# Review of a nanobody against a Nocardiaceae thioesterase family protein

The site on this thioesterase family protein posed a problem of fit: its surface was mostly loops, rich in prolines and hydrophobic side chains, with few charged groups. A binder had to cover that uneven surface while accommodating an arginine and the loops' backbone polar groups.

Target sequence: MTVTTTTSHSATFEASWKSFDGIHGGLLVASMIRAAVDATGASPAAVSAHLDRPVPPGVAALTVDDVHGGRTVSCRVALADSATALVRLARDVGHTVRTTSSVEPASDDPSTLPRLEIPIDFVPFSQHLDIRPINAARPFAGGDSPEFDVWIRLLDNLDFTTTERSAVLLDALPPGLFATLTMPVAIPTVEFSAHFAPTTPSDSPWHRLRHRTVWATDTLCVDETELFTATGELAAQARQLRRILN

Starting nanobody: EVQLVESGGGLVQPGGSLRLSCAASGVTFRNYTMGWFRQAPGKGREFVATHTVIDGDGRTNYADSVKGRFTISRDNAGNSVYLQMNSLRAEDTAVYYCLFADLDLAWYFFAGFYWGQGTQVTVSS

This is the structural model for those sequences.
């Protein structure tokens, strides 16, 4: 017989982390991962989150329940009435023996590329990021490819774990589809999933982020995201289902 | 402070021509789009023509409904974009809006998008 325990947690979301409607989705996912780690003591391997409504700045409650499993642990996390996630964690992640996903070493030091100067009045959470485009794609340029390729880092000395940082970075870019459009369209995320790989420790705060829209209809699209360390190791992957409003 | 000043609208007969101008100030001409959108009564704002520059490489795009009749151009020495409209039709009747978009700012929704006040074009017998 197994006793299922529900644990209570909280997160405080500063207004500086606002996106357009509420707190940045990647930070919400990071907070749910933290609650799962606090409840289980294991290392996050995967998350599948449904983002049902915006979360305002301030204190939000989290609950972790349905904790089960052995060497891999599963749990459910609820964030207020606004988001839910299933988190799969490992008690021993092991070491890498094979990868088929990598990126060629960056051609240039990210410090030599111009930083995007995004106005914080529109998108406050951008103040926490340093984003430097690698490819020529720009939102609303009417280009041919729905793909952004950037160097990115978190600017704040925040107490994020590696997987929490990865979750924030995986949701940092707008829809890949924006590169092919000529006018803004609201395309909010409704579902976010991610997988986290073990990586070699690094002193560099820089990551390479490749982010593309894989398919789109007139109402839905799916983005894929790959996050690489500064040395080109795959750190994490994500997929996002988005609604196209209009 | 960004300012877009449009001119050149008016009344013209079918088959006639007009040239619209838009002068931009307070903007950075690095990675950007300048162009024209239009809005007919009771309809949404519609893409007409754009001139986009990324890393010094320019390209133009036209809506299918105006291709071959309209030409967008830019003043080499100034901050102006022009729309030469030839072979005008009744369906070209609309308010024409100049757009400037700073594509380094436009990563999150409407950041860096600036619109003029519009100039009326009426094509009527």
């Amino acid at each position: 017989m197994t006793v299922t325990t529900t644990t209570s947690h909280s997160a405080t979301f500063e207004a500086s982390w606002k996106s357009f409607d509420g707190i940045h989705g990647g930070l919400l996912v990071a907070s749910m991962i933290r609650a799962a780690v606090d409840a289980t003591g294991a290392s996050p391997a995967a998350v599948s989150a449904h983002l049902d409504r915006p979360v305002p700045p301030g204190v939000a409650a989290l609950t972790v329940d349905d904790v089960h499993g052995g060497r891999t642990v599963s749990c459910r996390v609820a964030l207020a009435d606004s988001a839910t996630a299933l988190v799969r964690l490992a008690r021993d992640v092991g070491h890498t023996v094979r990868t088929t996903s990598s990126v060629e070493p960056a051609s240039d030091d990210p410090s030599t590329l111009p930083r995007l100067e995004i106005p914080i009045d529109f998108v406050p959470f951008s103040q926490h990021l340093d984003i430097r485009p690698i490819n020529a794609a720009r939102p609303f340029a009417g280009g041919d490819s729905p793909e952004f390729d950037v160097w990115i880092r978190l600017l704040d000395n925040l107490d994020f774990t590696t997987t929490e940082r990865s979750a924030v970075l995986l949701d940092a870019l707008p829809p890949g589809l924006f590169a092919t459009l000529t006018m803004p369209v609201a395309i909010p995320t409704v579902e976010f999933s991610a997988h986290f790989a073990p990586t070699t420790p690094s002193d560099s705060p820089w990551h390479r982020l490749r982010h593309r829209t894989v398919w789109a209809t007139d109402t839905l699209c799916v983005d894929e995201t790959e996050l690489f360390t500064a040395t080109g190791e795959l750190a994490a992957q994500a997929r996002q289902l988005r609604r196209i409003l209009n | 402070e960004v300012q877009l000043v449009e001119s050149g609208g008016g009344l013209v007969q079918p088959g006639g021509s007009l040239r619209l101008s838009c002068a931009a100030s307070g903007v950075t001409f690095r990675n950007y789009t300048m162009g024209w959108f239009r809005q007919a009564p009771g309809k949404g704002r519609e893409f007409v023509a754009t001139h986009t520059v990324i890393d010094g490489d320019g390209r133009t795009n036209y809506a299918d409904s105006v291709k071959g009749r309209f030409t967008i151009s830019r003043d080499n020495a100034g901050n102006s974009v022009y729309l030469q409209m030839n072979s005008l039709r009744a369906e070209d009747t609309a308010v024409y809006y100049c757009l400037f978009a700073d594509l380094d700012l436009a990563w999150y929704f409407f950041a860096g998008f600036y619109w003029g006040q519009g100039t009326q074009v009426t094509v009527s017998s």

All structures were computed, and each effect came from comparing modelled interfaces rather than from measurement. Numbering runs sequentially along each chain, without an antibody scheme. Each candidate was made from the best design so far, called the parent, and compared with it. Replacements are always in the binder.

Candidate 1. L103I replaced a CDR3 leucine that lay against target Arg138 and Ala141. After this replacement, the binder was predicted to bind more loosely, and the parent stayed. Isoleucine could not be placed reliably. Its branch sits closer to the backbone and may have fitted poorly, but no contacts were available to confirm this.

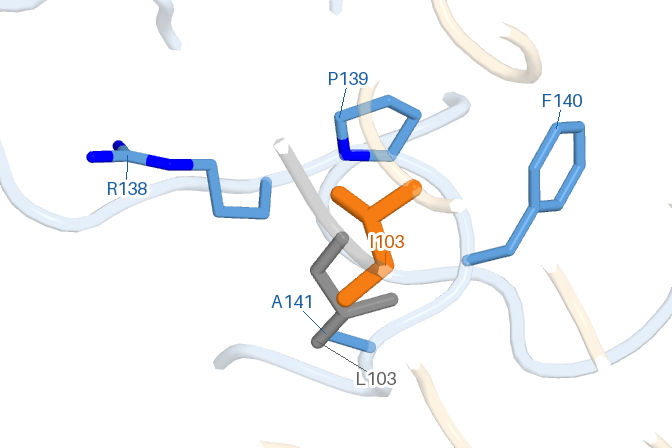
L103I near target Arg138, Phe140 and Ala141, with the old side chain gray, the new one orange and target residues blue. The close-ups each come from a single predicted structure, whose polar contacts are dashed; the text follows the consensus of the predictions, so the two can differ.

Candidate 2. L105R changed a CDR3 leucine resting on target Pro119. It was predicted to favor complex formation and was carried forward. Arginine kept the proline contact, and binder Trp107 gained one with target Ile118. Arginine's long aliphatic stem could plausibly do leucine's job while its charged tip better suited a position near solvent.

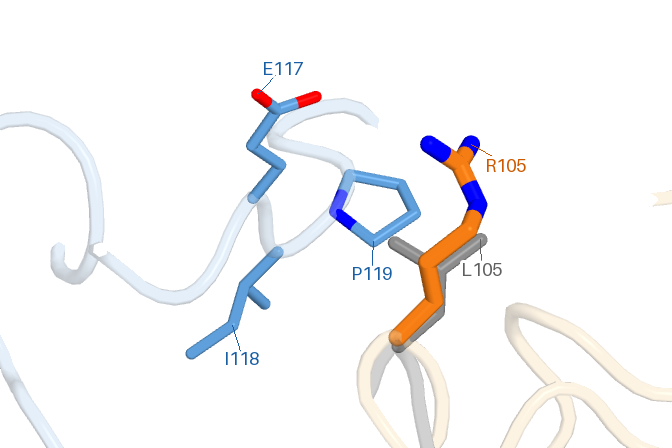
L105R beside target Glu117, Ile118 and Pro119.

Candidate 3. I54L, D104P and R105Q were combined. In CDR2, Ile54 had met target Ala136 and Arg138; in CDR3, Asp104 had formed a salt bridge with that arginine, and Arg105 had touched target Pro119. The predicted binding call was a large loss, and the candidate was dropped. No dependable pose emerged. Removing the salt bridge and constraining the loop with proline were plausible causes, though neither was isolated.

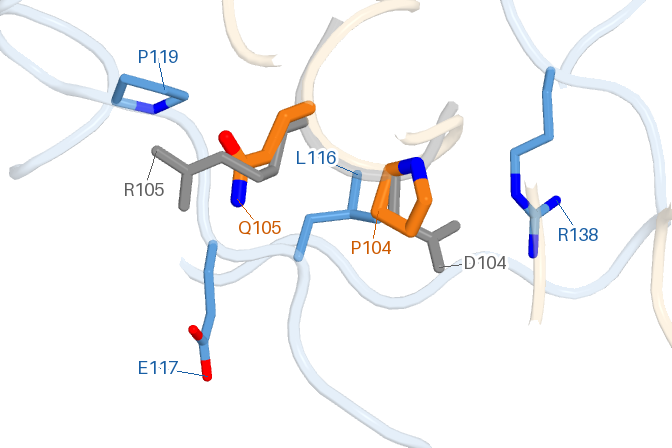
D104P and R105Q, laid onto the parent's pose, near target Leu116, Glu117, Pro119 and Arg138.

Candidate 4. W107Y altered the CDR3 tryptophan nestled among target Leu116, Ile118, Pro133, Arg138, Pro139, Phe148 and Pro174. What it did in the model was reduce binding, so tryptophan stayed. Tyrosine touched target Ile118, Val123, Phe125, Leu173 and Pro174 and hydrogen-bonded to the Ala172 backbone, while binder Phe113 lost target Met183. These were largely the starting partners of binder Tyr108, suggesting that the loop had shifted and left the tryptophan's pocket poorly filled.

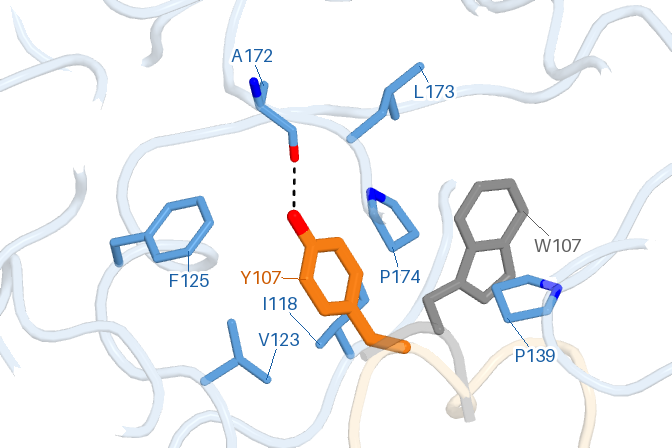
W107Y among target Ile118, Val123, Phe125, Ala172 and Pro174.

Candidate 5. L103Y, D104A and F110L changed CDR3 residues that had, respectively, touched target Arg138 and Ala141, paired with Arg138, and covered Pro184. This binder was predicted to bind far more weakly than the parent and was discarded. Its placement was uncertain. Like candidate 3, it lacked the salt bridge, but either accompanying replacement could also have been responsible.

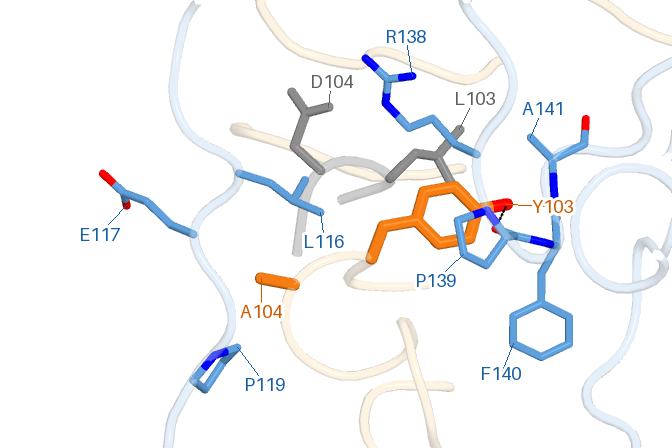
L103Y and D104A near target Leu116, Arg138, Phe140 and Ala141.

Candidate 6. F109G removed a CDR3 ring that had leaned on target Phe20. Afterward, the binder was expected to bind tighter, and it became the parent. Glycine only grazed target Phe122, Phe140 and Pro184, but binder Phe110 gained a contact with target Met183. Less bulk or greater backbone freedom may have let the neighboring residues settle.

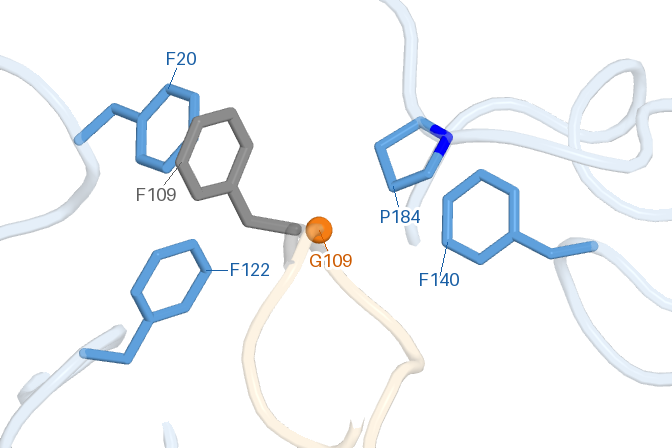
F109G near target Phe20, Phe122, Phe140 and Pro184.

Candidate 7. D55N neutralized a CDR2 aspartate that just brushed target Ala136. It was predicted to leave complex formation essentially unaffected and was not kept. Asparagine skimmed target Ala136 and Arg138, suggesting a peripheral position. Hydrogen bonds from binder Arg59 and Arg105 to the backbone of target Gly142 and Glu117, respectively, disappeared without evident cost.

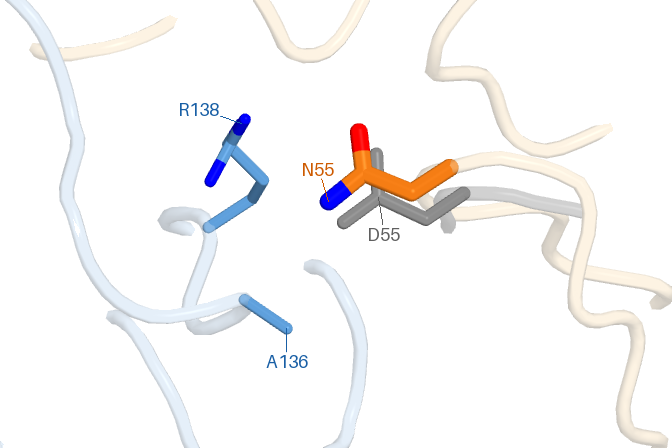
D55N beside target Ala136 and Arg138.

Candidate 8. R105N shortened the arginine, which in this parent both touched target Pro119 and hydrogen-bonded to the Glu117 backbone. The computed binding call was a loss, and arginine stayed. Asparagine kept only the proline contact, probably lacking the reach for both. Since candidate 7 had tolerated losing the same bond, arginine's charge or longer stem may also have mattered.

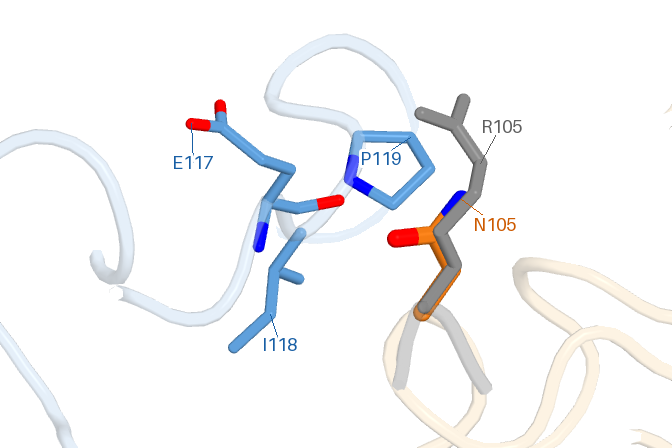
R105N beside target Glu117, Ile118 and Pro119.

Candidate 9. F113L replaced a CDR3 ring spanning target Phe140, Met183 and Pro184. Its modelled effect was to reduce binding, and it was set aside. Leucine reached only Pro184, and binder Leu103 also lost target Phe140. A broad, flat ring apparently bridged this patch better than a smaller branched chain.

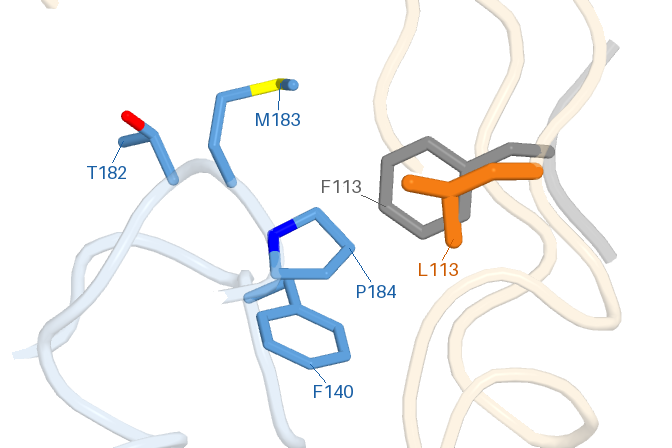
F113L near target Phe140, Met183 and Pro184.

Candidate 10. R59Q, A106Y and F110T came together. Arg59 in CDR2 had hydrogen-bonded to the target Gly142 backbone; in CDR3, Ala106 had grazed target Pro139 and Phe140, and Phe110 had covered Met183 and Pro184. This binder was expected to bind much more weakly, so the parent stood. Gln59 found no lasting partner, Tyr106 met target Phe140 and Pro184, and Thr110 moved to Phe20, Phe122 and Val123. Binder Leu103 lost target Phe140 and Ala141, and Phe113 lost Met183. The loop seemed displaced, though no single replacement could be blamed.

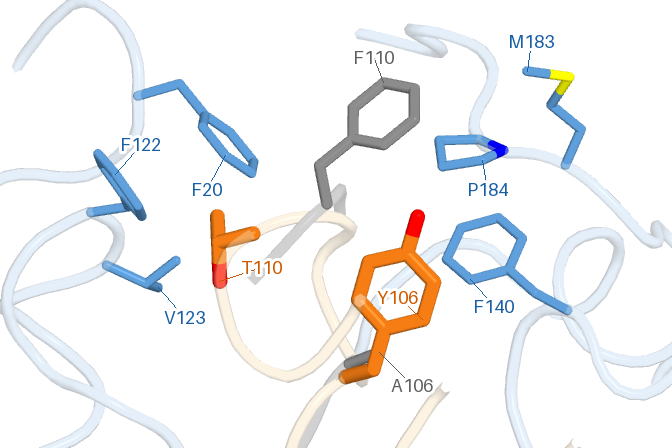
F110T and A106Y near target Phe20, Phe122, Phe140 and Pro184.

Candidate 11. D55N was joined by A101V and F110P in CDR3. Asp55 had brushed target Ala136, Ala101 had no persistent target partner, and Phe110 had lain over target Met183 and Pro184. After these replacements, the binder was predicted to bind tighter, and all three were carried forward. Pro110 sat against target Phe122 and Pro184, Val101 stayed off the target, and Asn55 remained marginal. Binder Thr52 and Leu103 lost target Ala141 and Phe140, respectively. D55N alone had been neutral, so proline may have stiffened the loop or valine supported it internally; their contributions were not separated.

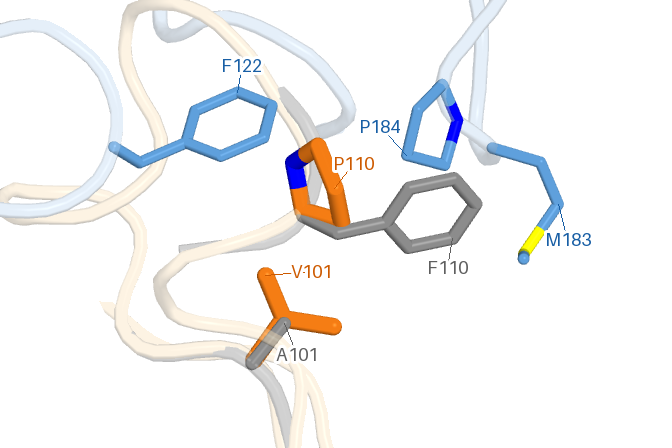
F110P and A101V, with target Phe122, Met183 and Pro184.

Candidate 12. R30Y changed a CDR1 arginine in glancing contact with target Pro114. It was predicted to leave complex formation about the same and was not adopted. Tyrosine made no consistent target contact, so this position probably lay outside the working interface.

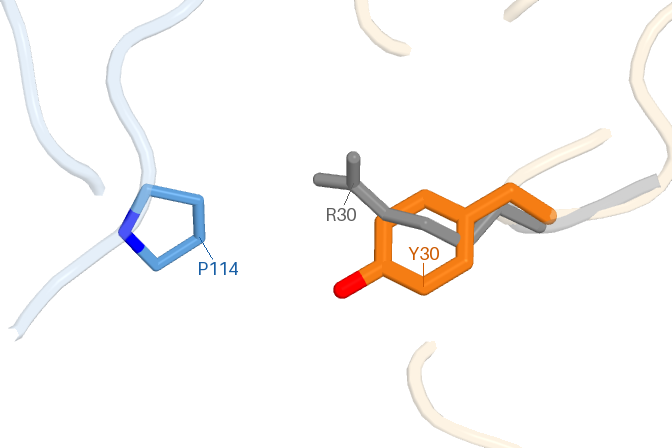
R30Y near target Pro114.

Candidate 13. N55D, R105L and F113Y were combined. Asn55 had skimmed target Ala136 and Arg138, Arg105 had engaged Pro119 and the Glu117 backbone, and Phe113 had covered Phe140, Met183 and Pro184. The predicted binding call was a large loss, and the parent stayed. Asp55 grazed only target Arg138, and Leu105 kept Pro119 without the hydrogen bond. Tyr113 gave up target Met183 but bonded to the Thr182 backbone. Undoing L105R probably contributed, although the hydroxyl's effect was not isolated.

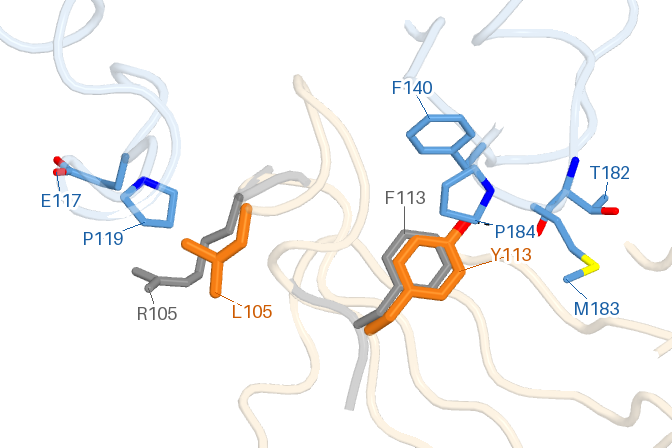
F113Y and R105L near target Glu117, Pro119, Phe140, Thr182 and Met183.

Candidate 14. N55F put a ring in place of the asparagine lightly touching target Ala136 and Arg138. What it did in the model was leave binding much as it was, and asparagine stayed. Phenylalanine made fuller contact with both residues, but this edge apparently offered little reward for added surface.

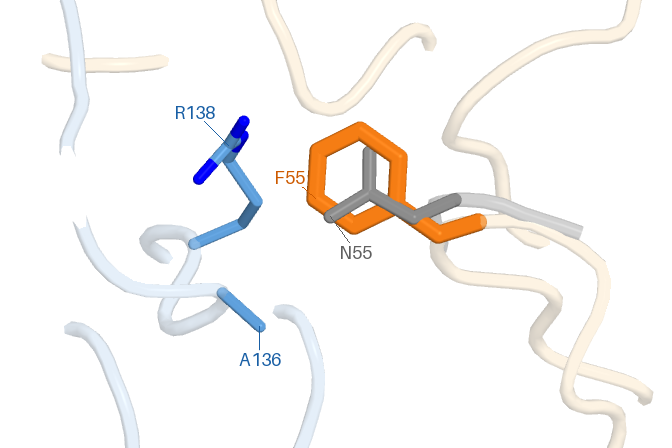
N55F beside target Ala136 and Arg138.

The best design was candidate 11, carrying D55N, A101V, L105R, F109G and F110P. It was predicted to bind far better than the start, with a confidently modelled interface.

Final nanobody: EVQLVESGGGLVQPGGSLRLSCAASGVTFRNYTMGWFRQAPGKGREFVATHTVINGDGRTNYADSVKGRFTISRDNAGNSVYLQMNSLRAEDTAVYYCLFVDLDRAWYGPAGFYWGQGTQVTVSS

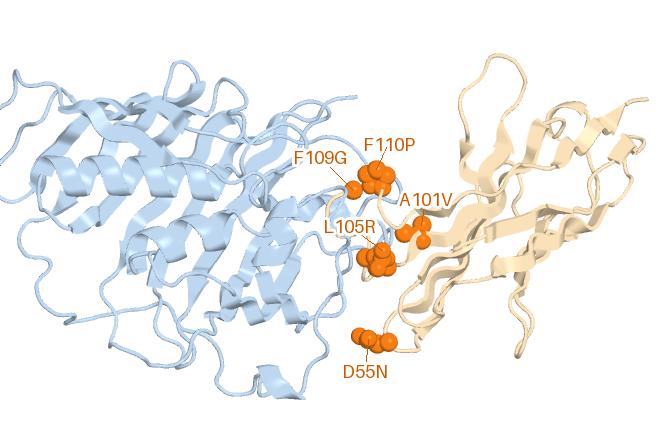
The final complex, with the target pale blue, the binder pale orange and side chains differing from the start as orange spheres.

The predictions favored an interface carried by aromatic CDR3 residues: Trp107 in the pocket lined by target Leu116, Pro133 and Phe148, and Phe113 across target Phe140, Met183 and Pro184. Binder Tyr108, never varied, touched target Phe125 and bonded to the Ala172 backbone, while framework Phe37 and Trp115, also untested, met target Met183.

Around that core, they favored binder Leu103 beside target Ala141, the long, charged Arg105 along target Pro119, and glycine at binder position 109. Binder Pro110 and Val101 were supported only in combination. Binder Asp104 appeared worth keeping opposite target Arg138, though it was never replaced alone. The predictions argued against smaller side chains at binder positions 107 and 113, isoleucine at 103 and a shorter side chain at 105, and showed little to gain from the replacements tried at 30 and 55.